Our target is a DUF971 domain-containing protein from Bradymonadaceae: MSWHPHPTEIRALEDEGILRIKFSDDEEFDYDTVILRGYCPCAVCQGHGSRPLKWNPPKRKSQIVVDDIGQVGNYAMCIAWEDGHNTGVYSWEFLREIVEKPEQIFEEWPVEFEGLDS

We start from this 66-residue minibinder: PPPPLHPAVFLIGGIRLIIPDVTDEDERELRAIIEAYPDVNSPEGVAAFMAWWQRRLAEKRARRAA

This is the structural model for those sequences.
């Protein structure tokens, strides 16, 4: 049976373009907001598909700036982005999979992000 | 005076969540929800947090447009 750590702290660091999450097992990971948005797991971004998750490269800065974070029960968070997108649910299990086995959950991993449109 | 914006730290289900741009009203409302819904995973608890969060997002957008 897999043990699933949960976050003890969640901090958005806009200047670095990361979301910093410390987990109950004392691990701390920095999540690139480009990756979180580009692989957003919501049905709008994924077209009701299954894994592996599709890469949808962000085009504008407002798509990768975290506006707010909401909590779903004790098992997930929602991210609201500055562009108004707020439908992605990022479970604690998913957040660990991103750092531990991204090639099993993401299509085309690793990606080469070619930058935002001007 | 206009309500000040401040960061706040909430402990929800054991998680320290640092939320920027919080008003005193946001803080009161969230604390009331936490007290009213001790089972954070119940359908009612999830719905209450999400409804509050959606209202907070709308209020933040209104402040930026003003």
């Amino acid at each position: 049976m897999s043990w699933h750590p949960h976050p003890t702290e969640i901090r958005a660091l806009e200047d670095e373009g990361i979301l910093r999450i410390k987990f109950s097992d004392d691990e701390e990971f920095d999540y690139d907001t480009v990756i979180l948005r580009g692989y957003c797991p919501c049905a709008v971004c994924q077209g009701h598909g299954s894994r592996p998750l599709k890469w949808n490269p962000p085009k504008r800065k407002s798509q990768i700036v975290v506006d707010d974070i909401g909590q779903v029960g004790n098992y997930a968070m929602c991210i609201a982005w500055e562009d108004g997108h707020n439908t992605g649910v990022y479970s604690w299990e998913f957040l660990r999979e991103i750092v531990e086995k991204p090639e099993q959950i993401f299509e085309e991993w690793p990606v080469e992000f070619e930058g935002l449109d001007s | 005076p206009p309500p000040p914006l401040h960061p706040a730290v909430f402990l929800i289900g054991g998680i320290r969540l640092i939320i920027p741009d919080v008003t005193d009203e946001d803080e009161r409302e969230l604390r009331a929800i936490i007290e009213a819904y001790p089972d954070v995973n119940s359908p009612e608890g999830v719905a209450a947090f999400m409804a509050w969060w959606q209202r907070r997002l709308a209020e933040k957008r209104a402040r930026r447009a003003a």

The site lies mostly on target strands, around T8 to R11, D67 to V72 and C78 to A80. The binder's second strand pairs with the first stretch, its second helix covers the other two, and a loop meets target G73 and N74. From here on, residues belong to the binder unless I call them the target's.

These structures and binding effects, however plausible, are predictions rather than measurements.

## Mutant 1

We begin in the second helix with V46I, F49H and Q54H. V46 grazes target V72 and G73, F49 target Q71, and Q54 target N86. With these replacements, the binder is predicted to grip better, and becomes the running best.

I46 now packs against target G73 and H49 against target Q71, while H54 stays peripheral. A closer fit may help, though we can't apportion credit.

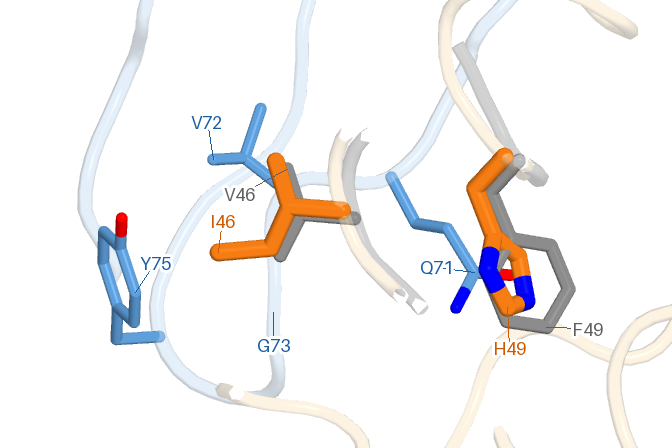
V46I and F49H beside target Q71, V72, G73 and Y75, with old side chains gray, new ones orange and target residues blue. Only one of the repeated predictions is pictured each time, with dashes for its possible hydrogen bonds; the discussion ignores those that don't recur across predictions.

## Mutant 2

Y37L changes a loop residue without steady target contact, and H49F reverts the histidine lying against target Q71. Incorporating both should leave predicted affinity about the same, so neither stays.

F49 rests on target G70 and Q71, suggesting either ring fits.

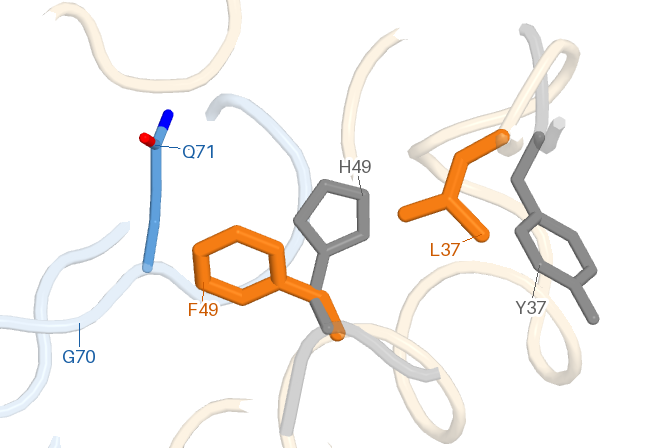
H49F and Y37L, with target G70 and Q71.

## Mutant 3

Next come I19L, N41T and R64N. Strand residue I19 touches target D68, loop residue N41 hydrogen-bonds to target N74, and helical R64 salt-bridges target D67. These substitutions sharply reduce predicted affinity and are dropped.

No reliable binding pose emerges, so blaming lost polar bonds is only a guess.

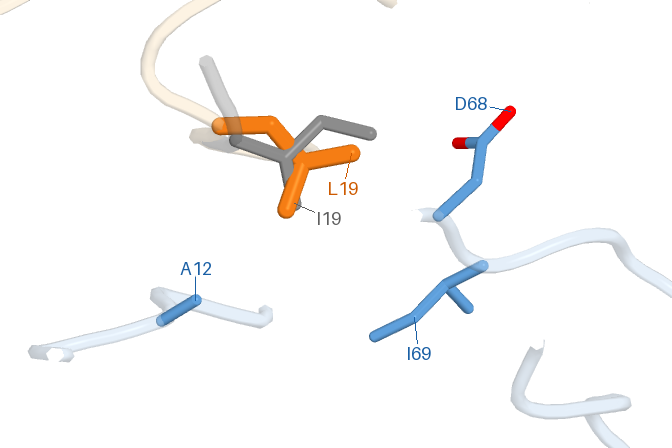
I19L near target A12, D68 and I69.

## Mutant 4

E59R reverses a charge on the second helix, where glutamate has no steady target partner. In silico, affinity improves over the running best, so we keep it.

Arginine finds no partner either, although I15 shifts toward target H6, Q71 and N74. The contacts offer no clear explanation; perhaps positive charge suits this acidic target.

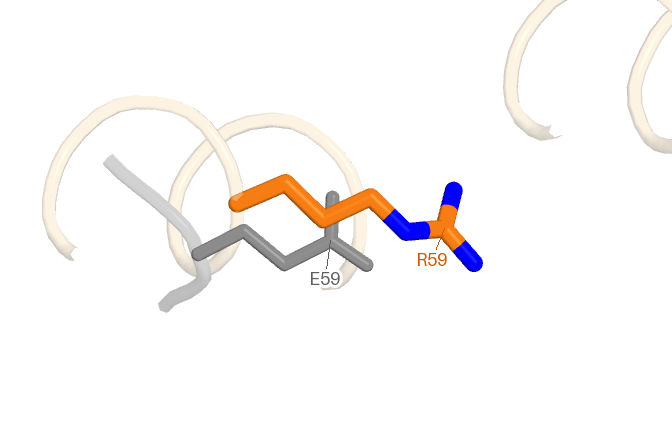
E59R, with no target residue close enough to draw.

## Mutant 5

Consider G13D, I46V and K60D. Loop residue G13 brushes target N74, I46 touches target G73 and Y75, and helical K60 salt-bridges target D67 and D68. With these, the modelled binder grips far worse, and we discard them.

D13 hydrogen-bonds to target N74, but V46 hardly reaches the target and D60 disengages. Placing an acid beside two target aspartates probably contributes.

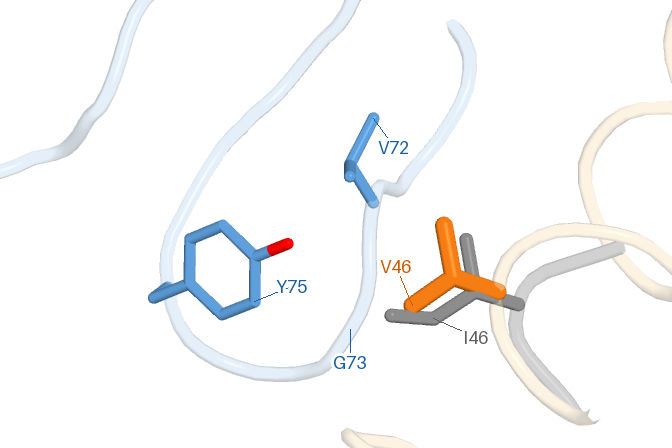
I46V beside target V72, G73 and Y75.

## Mutant 6

Now take I12V, L17I and R61N. On the strands, I12 packs against target Q71 and bonds to it through the backbone, while L17 skims it; helical R61 has no steady partner. Incorporating these is expected to reduce affinity, so they go.

I17 gains packing on target I10 and I69, and N61 stays free. V12 loses its hydrogen bond and most of its packing, which may outweigh that gain.

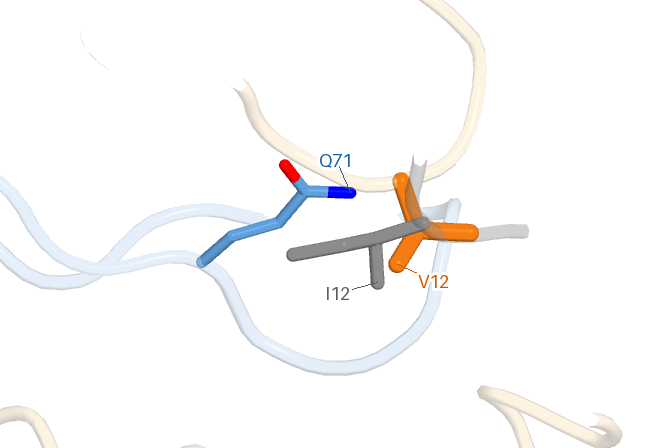
I12V beside target Q71.

## Mutant 7

V40L lengthens the loop residue resting on target G73 and N74. The substitution reduces predicted affinity, so valine stays.

L40 holds only target G73, and I15 loses target Q71 and N74. Leucine's shape apparently fits this turn less well.

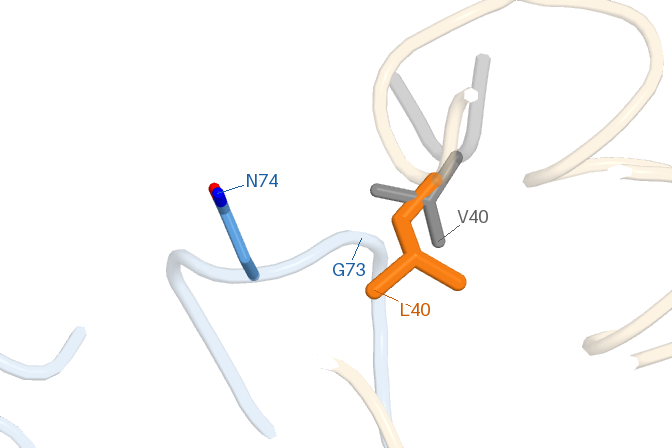
V40L beside target G73 and N74.

## Mutant 8

R64K replaces the arginine paired with target D67 near the helix's end. In silico, affinity is on par with the running best, which we retain.

Lysine makes the same salt bridge, so either positive side chain seems adequate.

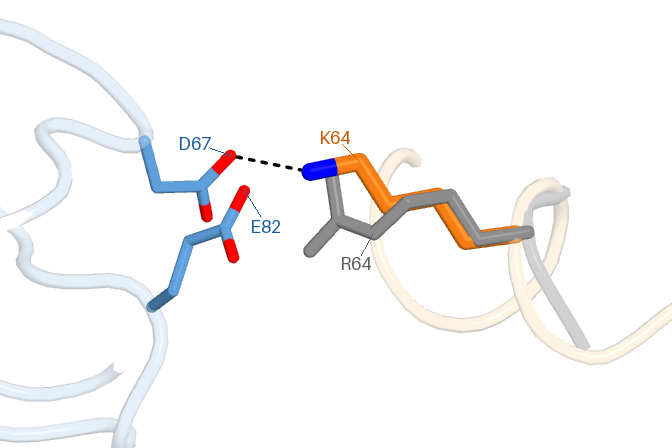
R64K with target D67 and E82.

## Mutant 9

Here we pair I15L with R56I. Strand residue I15 nestles against target H6, Q71, N74 and W92, while helical R56 salt-bridges target D68. With both replacements, the binder is predicted to grip far worse, and we keep neither.

Both positions disengage and the pose shifts, breaking the hydrogen bonds from I12 to target Q71 and W53 to target I69. Altered branching, lost charge or both could be responsible.

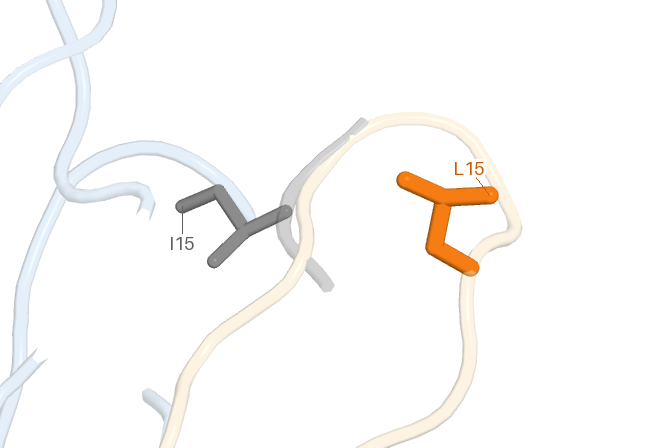
I15L, with the old binder laid onto the new pose and no target residue close enough to draw.

## Mutant 10

N41T returns, alongside L57Y. N41 bonds to target N74 and touches target Y75; helical L57 lies on target D68 and A80. Incorporating the pair greatly reduces computed affinity, so we reject it.

No trustworthy pose remains. Threonine may be too short for asparagine's bonds, or tyrosine too bulky for leucine's space.

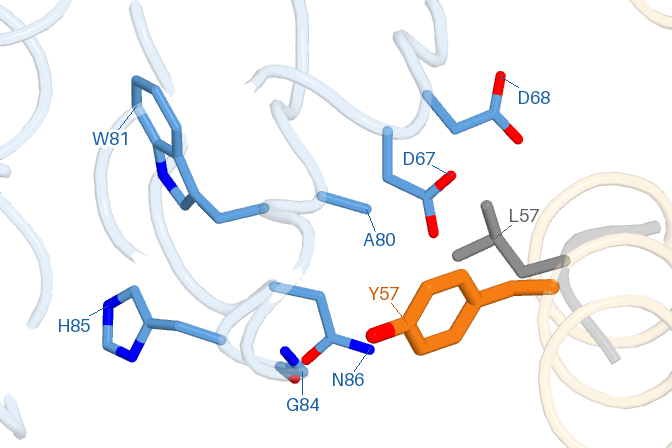
L57Y amid target D67, D68, A80 and N86.

## Mutant 11

I15V trims the side chain against target H6, Q71, N74 and W92, while V40I enlarges the one against target G73 and N74. The substitutions reduce predicted affinity and are set aside.

I40 preserves its contacts, but V15 loses target N74 and W92, suggesting that reach matters at 15.

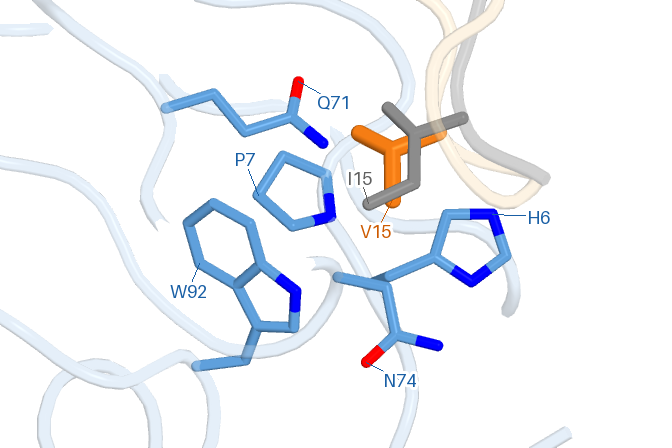
I15V with target H6, P7, Q71, N74 and W92.

## Mutant 12

R56H alone changes the arginine that salt-bridges target D68. In silico, affinity declines relative to the running best, so arginine stays.

Histidine manages only a hydrogen bond to that aspartate. Shorter and mostly uncharged, it probably offers less attraction.

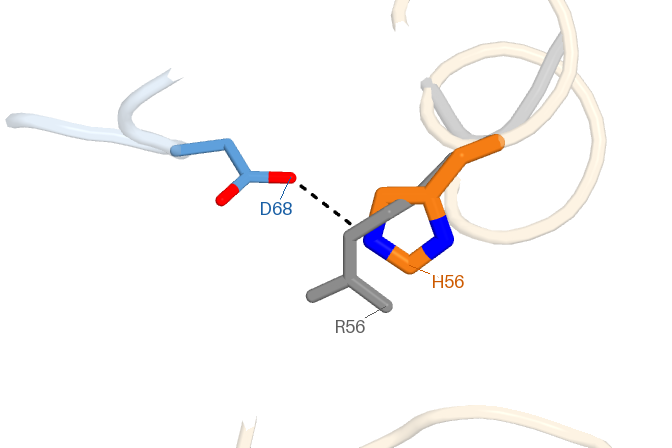
R56H beside target D68.

## Mutant 13

Next are W53F and K60R. Helical W53 spreads across target D68 to G70, C78 to A80 and N86, hydrogen-bonding to target D68 and the backbone of target I69. K60 pairs with target D67 and D68. With these replacements, the modelled grip is worse, and we drop both.

R60 preserves lysine's interactions, whereas F53 loses the hydrogen bonds and some packing. The smaller ring, lacking tryptophan's NH, is the likelier cause.

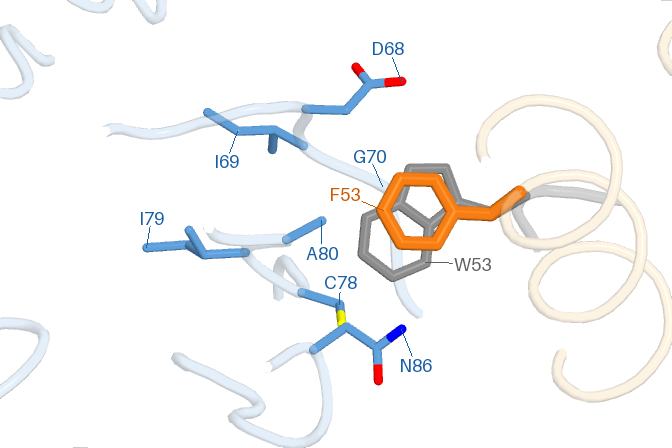
W53F against target D68 to G70, C78 to A80 and N86.

## Mutant 14

I12Y and M50Y put tyrosines where I12 meets target Q71 and helical M50 meets target C78. Incorporating them is predicted to reduce affinity, so neither carries forward.

Y12 still packs but loses the backbone hydrogen bond, and Y50 merely grazes target N86. Both rings may be awkwardly large.

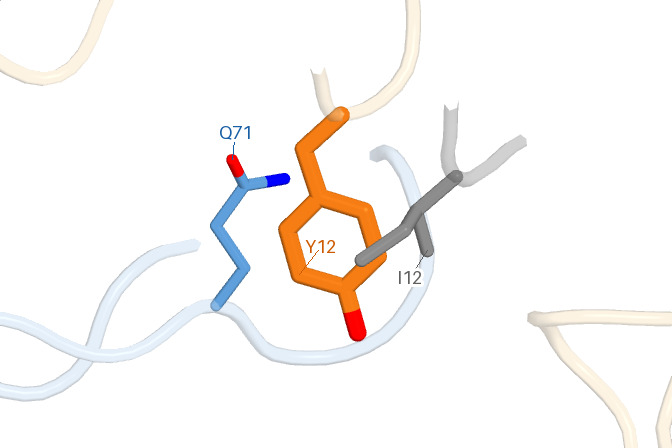
I12Y beside target Q71.

## Mutant 15

P7E, in a loop, and I19L, on the second strand, replace residues currently without steady target contacts. The substitutions enhance predicted affinity, giving a new running best.

E7 salt-bridges target R11, L19 packs against target I69, and R16 regains a backbone bond to target T8. Charge pairing and hydrophobic packing could both contribute.

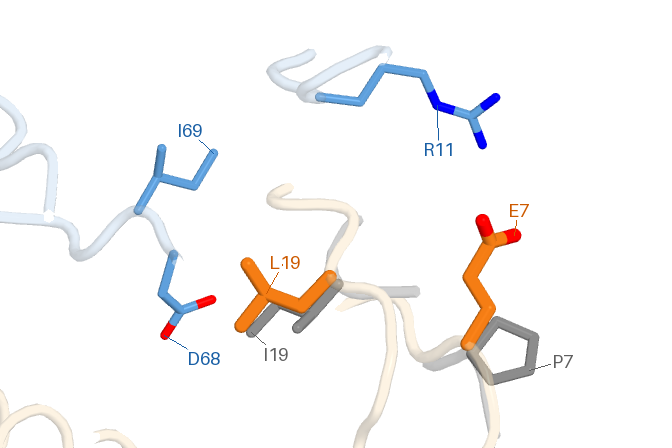
I19L and P7E with target R11, D68 and I69, the old binder laid onto the new pose.

## Mutant 16

R16Q changes a strand residue whose backbone pairs with target T8 and I10, and whose side chain salt-bridges target E9. In silico, affinity falls below the running best, so we keep arginine.

Q16 has no lasting contact, and E7 loses target R11. Arginine's salt bridge may help hold the strands together.

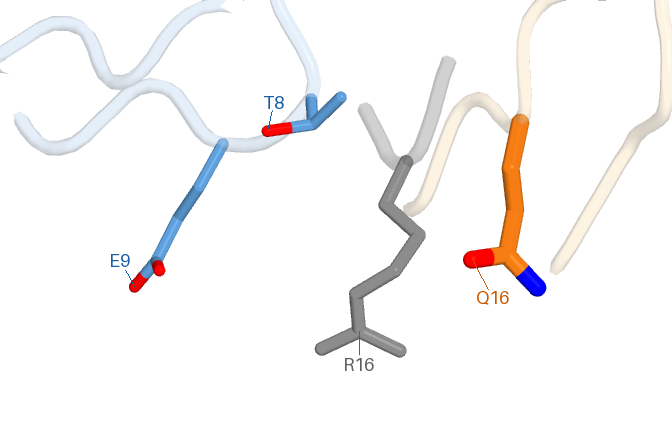
R16Q beside target T8 and E9.

## Mutant 17

L19I and H49F restore starting residues where L19 packs against target I69 and H49 now just brushes target Q71. With both, the predicted grip is about the same, and the running best stands.

I19 makes only glancing contact, while F49 settles onto target G70 and Q71. Losses and gains may cancel.

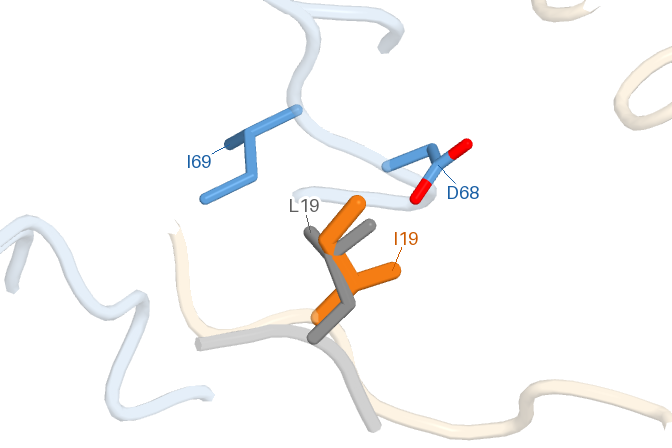
L19I beside target D68 and I69.

## Mutant 18

Take I15Y with K60H. I15 now touches target P7, I10, Q71 and W92, and K60 bridges target D67 and D68. Incorporating both is expected to cut affinity severely, so we discard them.

Y15 lies against target H6 and N74 instead, H60 disengages, and backbone bonds from I12 and R16 are lost. Crowding and lost charge plausibly combine.

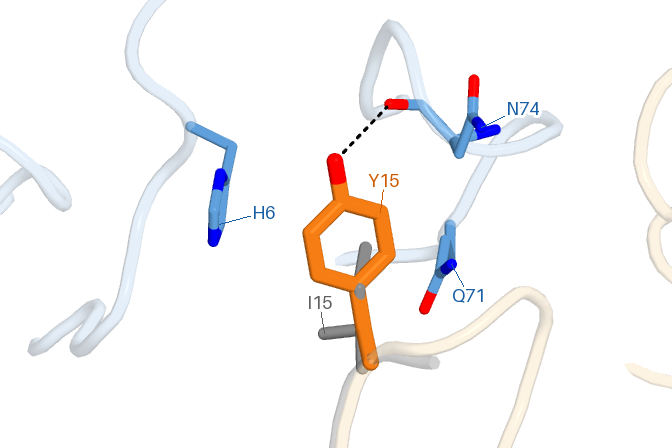
I15Y with target H6, Q71 and N74, the old binder laid onto the new pose.

## What this target wants

The overall best carries P7E, I19L, V46I, F49H, Q54H and E59R, and is predicted to bind far better than the start: PPPPLHEAVFLIGGIRLILPDVTDEDERELRAIIEAYPDVNSPEGIAAHMAWWHRRLARKRARRAA

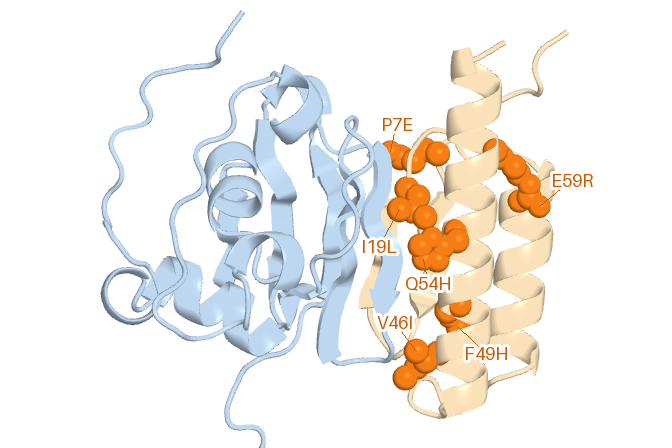
The final complex, target pale blue and binder pale orange, with side chains that differ from the start as orange spheres.

Along the strands, the predictions favor isoleucine at 12 against target Q71, isoleucine at 15 reaching target W92, and arginine at 16 facing target E9. Glutamate at 7 and leucine at 19 are favored as a pair. Beside target G73 and N74, the preference is for compact V40 and, probably, hydrogen-bonding N41.

On the helix, they favor tryptophan at 53, apparently supported by hydrophobic I46 and L57, and positive side chains at 56, 60 and 64 facing target D67 and D68. Arginine at 59 helps without steady contact. Position 64 accepts lysine, and 49 seems to take histidine or phenylalanine.

They argue against removing the charge at 16 or 56, or enlarging 40. Less certainly, since these replacements come in combinations, avoid reshaping 12 or 15, shrinking 53, placing threonine at 41 or giving up the positive charge at 60.